Researcher: The binder, an antibody Fv, covers a loop and an adjoining helix on a UPF0033 domain-containing protein from Gammaproteobacteria, a surface of leucines and proline edged with positive charges.

The target is: MNDPNQQLPRIAYEEITTHVVTTDVDASGLRCPLPLLRAKQTLRELASGELLRVRATDAGSVRDFYAFAEISGHALEGFCEQDGCYLYLLRKK

The starting binder is: VH: QVQLVQSGAEVKKPGASVKVSCKASGYNFLLFFIHWVRQAPGQGLEWMGYINDNIDRLKYNEKFKGKATMTSDTSASTAYMELSSLRSDDTAVYYCARDSEKDPLVLLYWGQGTTVTVSS VL: DIVMTQSPSTLSASVGDRVTITCKASQSIGDWLAWYQQKPGKAPKLLISDASTLQSGVPSRFSGSGSGTEFTLTISSLQPDDFATYFCQQSDEAPVTFGQGTKLEIK

This is the structural model for those sequences.
Amino acid sequence: MNDPNQQLPRIAYEEITTHVVTTDVDASGLRCPLPLLRAKQTLRELASGELLRVRATDAGSVRDFYAFAEISGHALEGFCEQDGCYLYLLRKK
Amino acid sequence: QVQLVQSGAEVKKPGASVKVSCKASGYNFLLFFIHWVRQAPGQGLEWMGYINDNIDRLKYNEKFKGKATMTSDTSASTAYMELSSLRSDDTAVYYCARDSEKDPLVLLYWGQGTTVTVSS
Amino acid sequence: DIVMTQSPSTLSASVGDRVTITCKASQSIGDWLAWYQQKPGKAPKLLISDASTLQSGVPSRFSGSGSGTEFTLTISSLQPDDFATYFCQQSDEAPVTFGQGTKLEIK
């Protein structure tokens, strides 16, 4: 049994917030699983290899995005948790 | 503007089935849940479940498992709820509703309701 | 399942009155509570979410308060349009559950 927090590709807050991405999704204030719905819709519009950054504030998003990356084949390349903010870098497969 | 338009009233005999539709417009159907809520005559509201096929999420209230089947057609922006093996105590108004912008369990937009009457 | 209990079941009041409807949850639900208004033959209408957040377009005479297990809906000065049935609903977890309703009638 794998703990998502043990397997996340953690990077520093300054690194994830200054990373160059194709697009951003701000899912702050959205209760799970709504952040995942926003991210999946945006990923449909990206080309293979393009990068999405997602901001969420619901702690349940960590499990949602970890599981989604595992099943979908999109790569979760970065994660940061700071002050109730959860940030994700997802690369379109 | 967000709108949920349900199919018309139904009169059925015990043992039959009925399928209620809920056509959504004015928003991206993939981004929200459709809930189903029952209200028997003169009674309160009972939550039956929700569906979002975009992320393969389907949850039933245990009370309605085996009675209700919820599906959707995302290309038609339409949700469906089928009731099987109808009994007289299935007589009720059935509502579809869409969740709020921020909370999937808060019901912001409602259909007009579909009356299902089961009589022998 | 989280049981939601409203009181009173029926409330008689006059235009201009201040009224309060109470809702109690069988376990703590934080502030995850919504209030709905329903008029005869119509679908429910969301008034309040998160115990106290007024939905856009809802008159400011409606307010909500509470957290944990006890919540109130207050109408500060009743208008003719406010005579309806009111339901609380916990939004903390599925299955989503409603109170049994409070019918607000003209005195």

Modeller: Every structure and binding outcome here is computed, not measured. Numbering is sequential along each chain; H: marks the heavy chain, L: the light chain, and target residues have no prefix.

Researcher: What do H:p.Asn54Asp and H:p.Lys102Arg together do to binding?

Modeller: Improvement, as predicted. In CDR-H2, H:Asp54 gives up contact with Leu37, keeps its backbone hydrogen bond to Lys40 and gains salt bridges to Lys40 and Arg44. In CDR-H3, H:Arg102 retains the lysine's contacts with Leu30 and Arg31 and adds hydrogen bonds to the backbone of Ser28 and Gly29. Either swap could be responsible, and both enter the working design, the baseline for comparison.

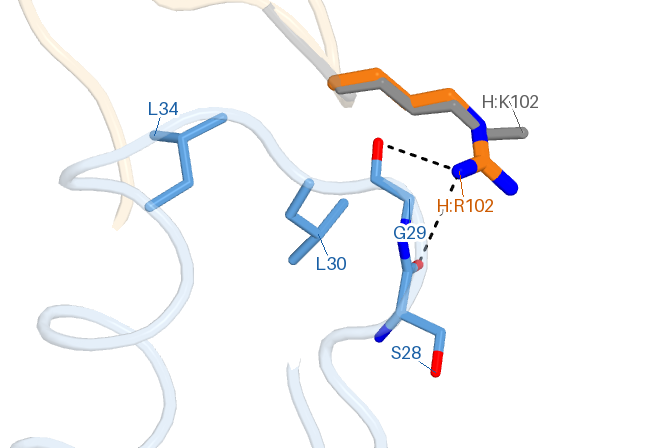
H:p.Lys102Arg, with the old side chain gray, the new one orange and target residues Ser28, Gly29, Leu30 and Leu34 blue. Each close-up shows one of several predicted models, with close polar atoms joined by dashes; the description keeps to bonds found in a majority of the models.

Researcher: True or false: H:p.Ile55Val weakens binding.

Modeller: True, in the prediction. H:Ile55 in CDR-H2 rests against Pro33, Leu36 and Leu37. Valine, one carbon smaller, makes no lasting contact, and its neighbours shift, with H:Asp54 losing its backbone bond to Lys40. This hydrophobic patch seems to need isoleucine's reach, so it stays.

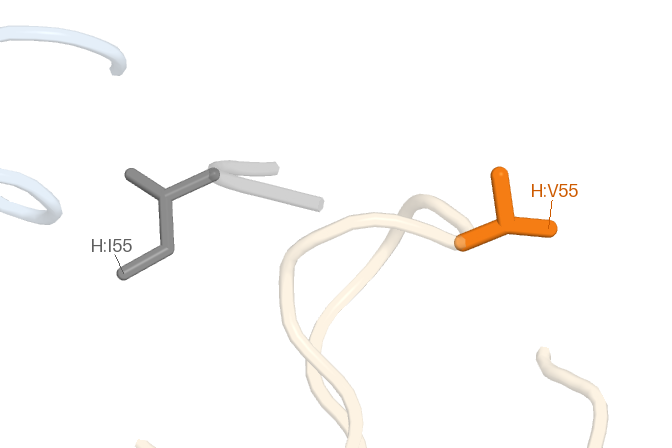
H:p.Ile55Val, with the old binder laid onto the new pose and no target residue near enough to draw.

Researcher: Does H:p.Arg102Gln push affinity up or down?

Modeller: Down, as modelled. Glutamine keeps the Leu30 contact and the backbone pairing with Arg31 but loses the bonds to Ser28 and Gly29, while H:Ile55 slips off Leu36. Arginine, longer and richer in hydrogen-bond donors, probably suits this target loop better, and is retained.

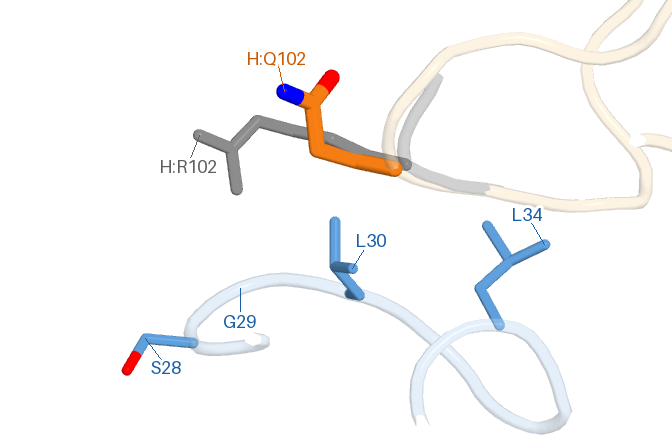
H:p.Arg102Gln beside Ser28, Gly29, Leu30 and Leu34.

Researcher: Sum up the binding consequence of H:p.Phe33Asn.

Modeller: A large predicted decline. H:Phe33 in CDR-H1 lies against Pro33, and aromatic rings generally pair well with proline. With the small, polar asparagine, the binder cannot be placed reliably, so its new contacts are unknown. The swap is dropped.

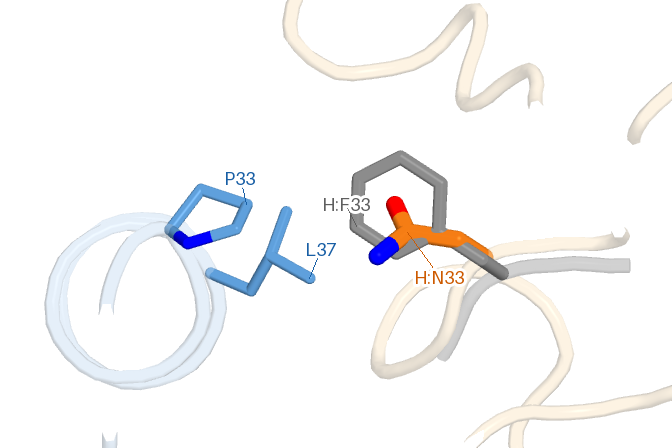
H:p.Phe33Asn with Pro33 and Leu37.

Researcher: True or false: H:p.Arg102Phe with H:p.Asp103Gln makes a weaker binder.

Modeller: True, it is predicted to be weaker. Phenylalanine cannot form the side-chain bonds to Ser28 and Gly29, though it still meets Leu30. Next door, H:Asp103 has a salt bridge to Arg31, which neutral glutamine only grazes. Either loss could matter, and neither swap is kept.

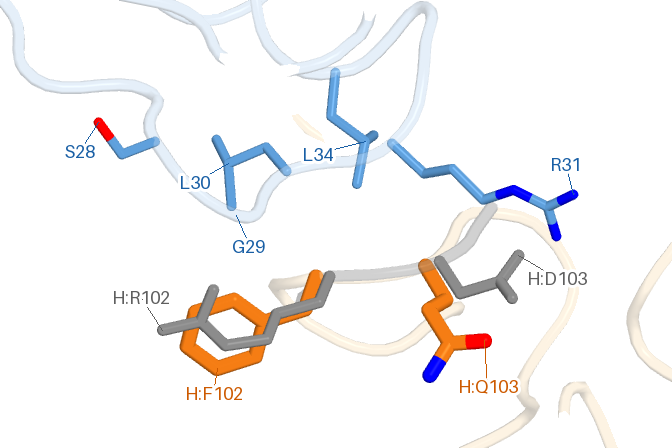
H:p.Arg102Phe and H:p.Asp103Gln with Ser28, Gly29, Leu30, Arg31 and Leu34.

Researcher: Which way do H:p.Phe32Ile and H:p.Asp99Met move affinity?

Modeller: Far down, by the prediction. Methionine in CDR-H3 turns a glancing contact with Leu34 into real packing, but isoleucine in CDR-H1 loses phenylalanine's faint touch on Leu37. Nearby H:Leu31 comes away from Leu37 and Arg38, and H:Asp54 fits less closely against Lys40. CDR-H1 may be disturbed, and the pair is discarded.

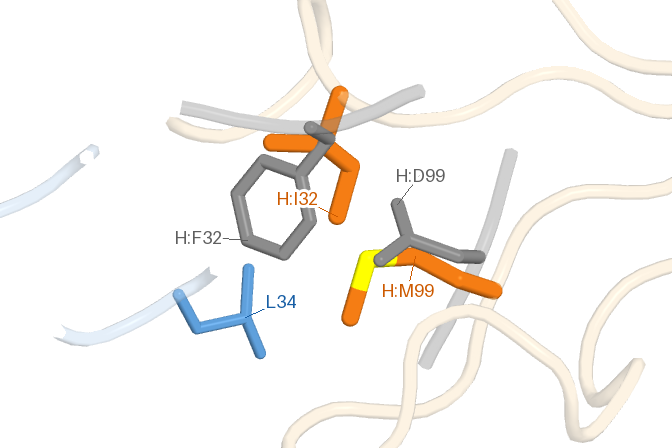
H:p.Asp99Met and H:p.Phe32Ile with Leu34.

Researcher: A verdict on the effect of H:p.Phe33Leu?

Modeller: Decline, as computed. Leucine still meets Pro33 and adds Leu37, but amid several neighbouring shifts H:Ile55 loses Pro33, H:Leu31 loses Leu37 and H:Asp54 loses its salt bridge to Lys40. Hydrophobicity alone seems insufficient; the flat ring may seat the surrounding loops. Phenylalanine stays.

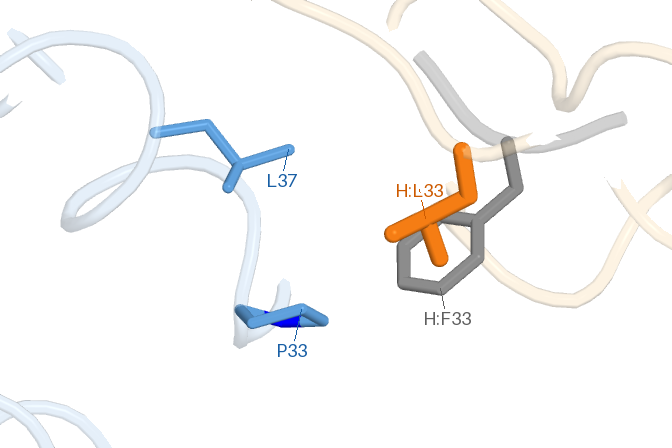
H:p.Phe33Leu beside Pro33 and Leu37.

Researcher: True or false: the H:p.Arg102Leu variant binds more weakly.

Modeller: True, and by a wide predicted margin. Only the backbone pairing with Arg31 survives at this position. As with glutamine, the Ser28 and Gly29 bonds go and H:Ile55 leaves Leu36, but leucine also misses Leu30, which may explain the steeper fall. Arginine remains.

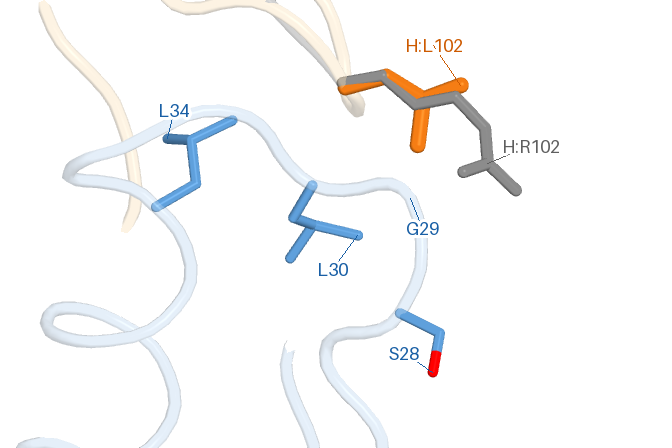
H:p.Arg102Leu with Ser28, Gly29, Leu30 and Leu34.

Researcher: Do H:p.Leu31Asn and H:p.Pro104His raise or lower affinity?

Modeller: They lower the modelled affinity. H:Leu31 spans Leu37, Arg38 and Gln41 on the helix, whereas asparagine reaches only Gln41. In CDR-H3, histidine keeps Pro33 and bonds to the backbone of Cys32, but forfeits proline's contacts with Arg31 and Leu34. Lost packing plausibly outweighs the new bond, and both swaps are left behind.

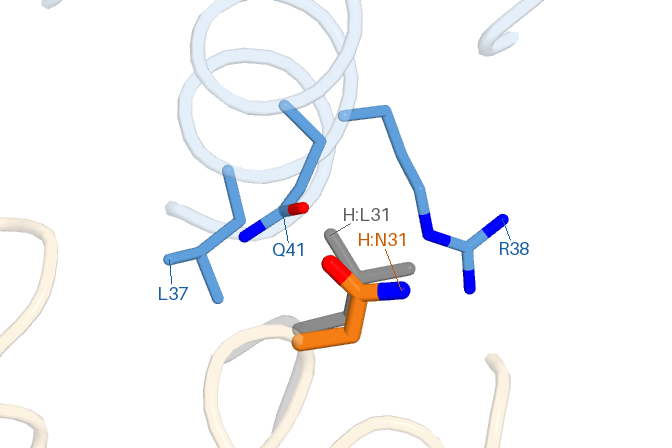
H:p.Leu31Asn with Leu37, Arg38 and Gln41.

Researcher: Briefly, what follows from H:p.Asp54Ser with H:p.Asp103Asn?

Modeller: A decline in predicted binding. Serine keeps the backbone bond to Lys40 and asparagine still lies against Arg31, but the salt bridges from these positions to Lys40, Arg44 and Arg31 vanish. This basic surface probably prefers the acids, though their shares cannot be separated here. Both aspartates stay.

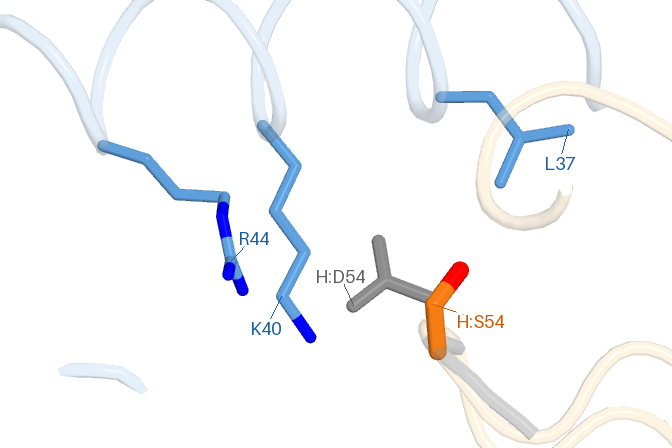
H:p.Asp54Ser with Leu37, Lys40 and Arg44.

Researcher: True or false: H:p.Asp54Asn with L:p.Asp92Lys weakens binding.

Modeller: False; predicted binding hardly moves. H:Asn54 regains Leu37 and loses the salt bridges to Lys40 and Arg44, and a bridge from H:Glu101 to Arg38 also goes. In CDR-L3, L:Lys92 bonds to Arg31 through its own backbone, just as aspartate does. The contacts do not explain why those losses cost so little. The working design is unchanged.

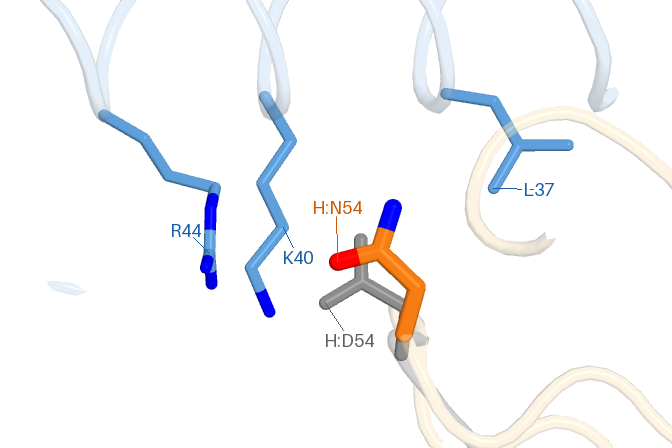
H:p.Asp54Asn with Leu37, Lys40 and Arg44.

Researcher: In your view, does L:p.Trp32Lys send affinity up or down?

Modeller: Up, according to the prediction. In CDR-L1, lysine lies against Arg31 as tryptophan does, although it brings like charges close together. Elsewhere, H:Asn52 gains contact with Leu37, which may reflect better seating, but the contacts offer no clear explanation. The swap joins the working design.

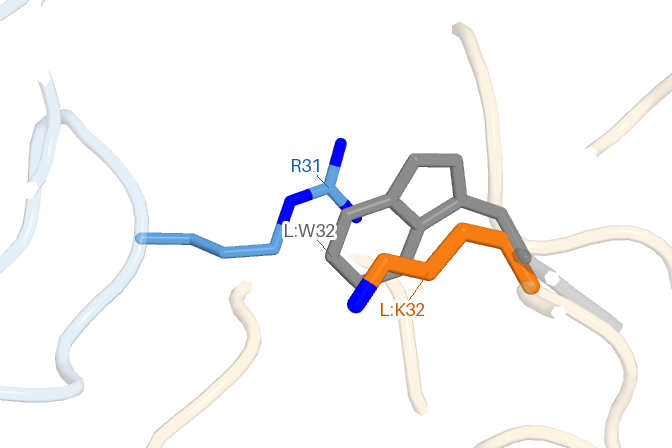
L:p.Trp32Lys beside Arg31.

Researcher: Give a short verdict on H:p.Arg102Tyr with L:p.Ser91Trp.

Modeller: A steep decline in computed binding. In the working design, H:Arg102 holds the target loop and the backbone of L:Ser91 in CDR-L3 bonds to Arg31. The variant has no trustworthy placement, so crowding by the bulky rings is only a guess. Neither swap is adopted.

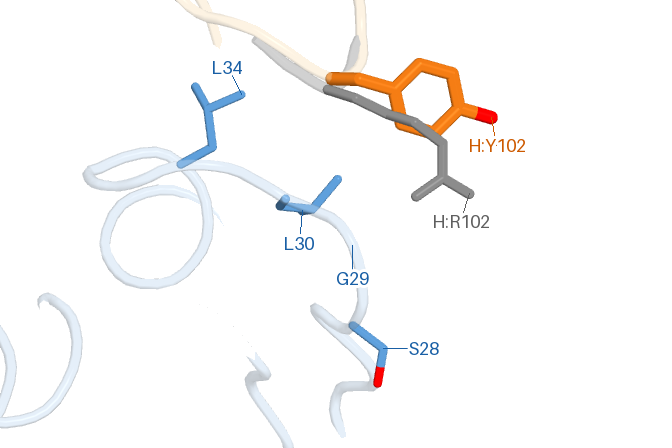
H:p.Arg102Tyr, with the variant laid onto the earlier design's pose, beside Ser28, Gly29, Leu30 and Leu34.

Researcher: True or false: H:p.Asp99Asn with H:p.Glu101Asn gives a weaker binder.

Modeller: False, it is predicted to be stronger. H:Asn99 skims Leu34 as aspartate does, while H:Asn101 trades the Arg38 salt bridge for faint contacts with Leu30, Leu34 and Arg38. H:Arg57 also loses its bridge to Asp64, and H:Arg102 its bond to Ser28. These losses cannot account for a gain; perhaps removing closely spaced acids eases repulsion within CDR-H3. Both swaps enter the working design.

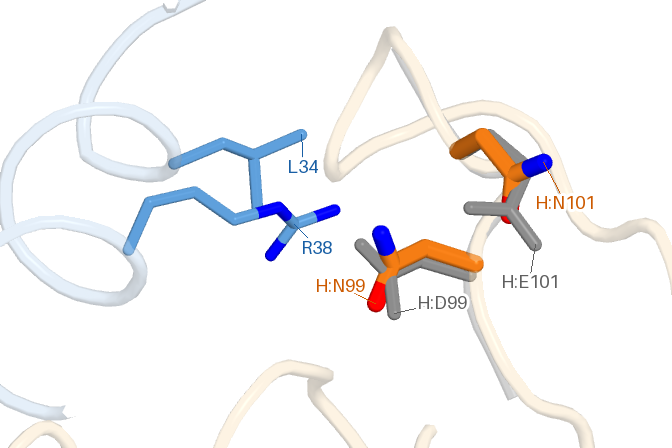
H:p.Glu101Asn and H:p.Asp99Asn with Leu34 and Arg38.

Researcher: Does affinity rise or fall with H:p.Ile55Tyr?

Modeller: It is expected to fall. Tyrosine keeps Pro33 and Leu37 but misses Leu36. Taken with valine, this suggests the patch selects for shape, since neither the smaller nor the larger side chain covers it. Isoleucine is kept.

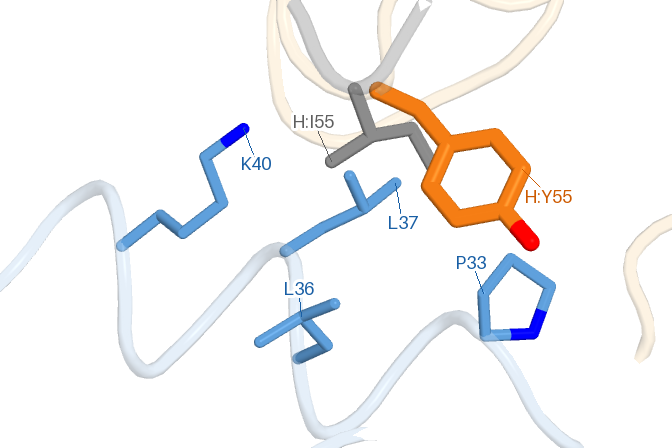
H:p.Ile55Tyr with Pro33, Leu36, Leu37 and Lys40.

Researcher: Describe the effect of H:p.Phe32Val.

Modeller: A large modelled decline. Both side chains merely brush Leu37, so the contacts leave this unexplained. The variant carrying isoleucine here also fares much worse, which suggests the ring supports the shape of CDR-H1. Phenylalanine remains.

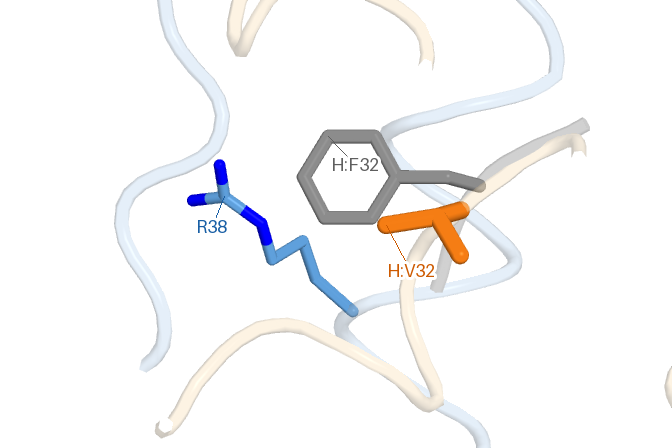
H:p.Phe32Val with Arg38.

Researcher: True or false: H:p.Asp54Ala reduces affinity.

Modeller: True, as predicted. Alanine preserves the backbone bond to Lys40 but loses the packing against it and the salt bridges to Lys40 and Arg44. Charge probably helps, though asparagine is tolerated alongside L:p.Asp92Lys, perhaps because it reaches Leu37 where alanine and serine do not. Aspartate stays.

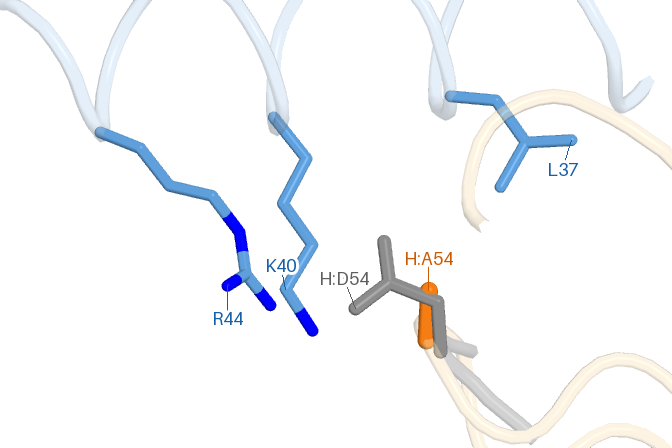
H:p.Asp54Ala with Leu37, Lys40 and Arg44.

Researcher: Up or down for H:p.Asn28Ser with H:p.Asp103Ala?

Modeller: Down, in predicted affinity. Serine in CDR-H1 forms a hydrogen bond to Gln41, which asparagine only skims. Alanine, however, loses the salt bridge and close packing with Arg31, and L:Asp92 loses its bond to that residue too. The looser hold on Arg31 is the likelier cause, and the pair is not kept.

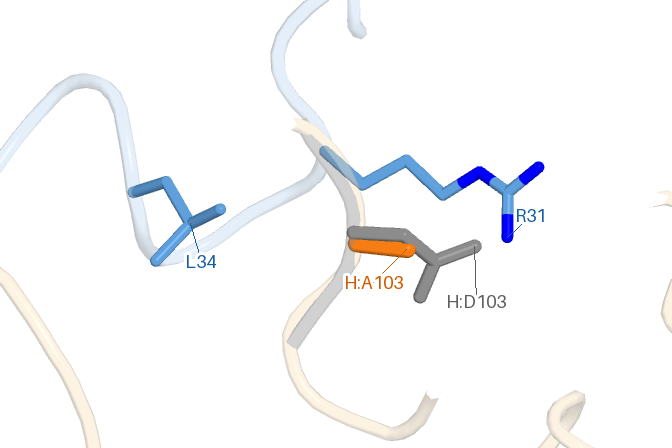
H:p.Asp103Ala with Arg31 and Leu34.

Researcher: Which design is best overall?

Modeller: The one carrying H:p.Asn54Asp, H:p.Asp99Asn, H:p.Glu101Asn, H:p.Lys102Arg and L:p.Trp32Lys. Its predicted binding is far better than the starting binder's, and its interface is modelled with confidence.

Its sequence is: VH: QVQLVQSGAEVKKPGASVKVSCKASGYNFLLFFIHWVRQAPGQGLEWMGYINDDIDRLKYNEKFKGKATMTSDTSASTAYMELSSLRSDDTAVYYCARNSNRDPLVLLYWGQGTTVTVSS VL: DIVMTQSPSTLSASVGDRVTITCKASQSIGDKLAWYQQKPGKAPKLLISDASTLQSGVPSRFSGSGSGTEFTLTISSLQPDDFATYFCQQSDEAPVTFGQGTKLEIK

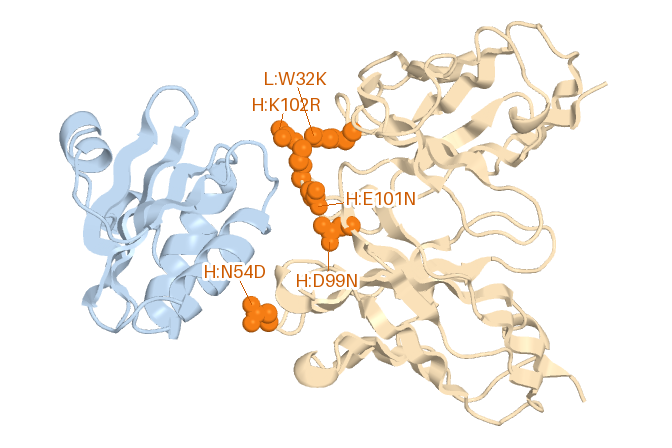
The whole final complex, with the target pale blue, the binder pale orange and the side chains that differ from the start as orange spheres.

Researcher: What does this target want from a binder?

Modeller: The predictions favor closely fitted hydrophobic cover over Pro33, Leu34, Leu36 and Leu37, supplied by the aromatic H:Phe33 together with H:Leu31, H:Ile55 and H:Pro104. H:Phe32 matters too, apparently as support. Around that patch they favor H:Asp54 facing Lys40 and Arg44, the long H:Arg102 along the target loop, and H:Asp103 paired with Arg31, which the backbones of L:Ser91 and L:Asp92 also hold. Every variant replacing H:Asp103 fares worse, though each includes another swap.

They also favor L:Lys32 over tryptophan, and the neutral pair H:Asn99 and H:Asn101, so matching charges is an incomplete guide. They argue against removing the rings of H:Phe32 or H:Phe33, resizing H:Ile55, replacing H:Arg102 with an uncharged side chain, or trimming H:Asp54 or H:Asp103 to a small neutral residue.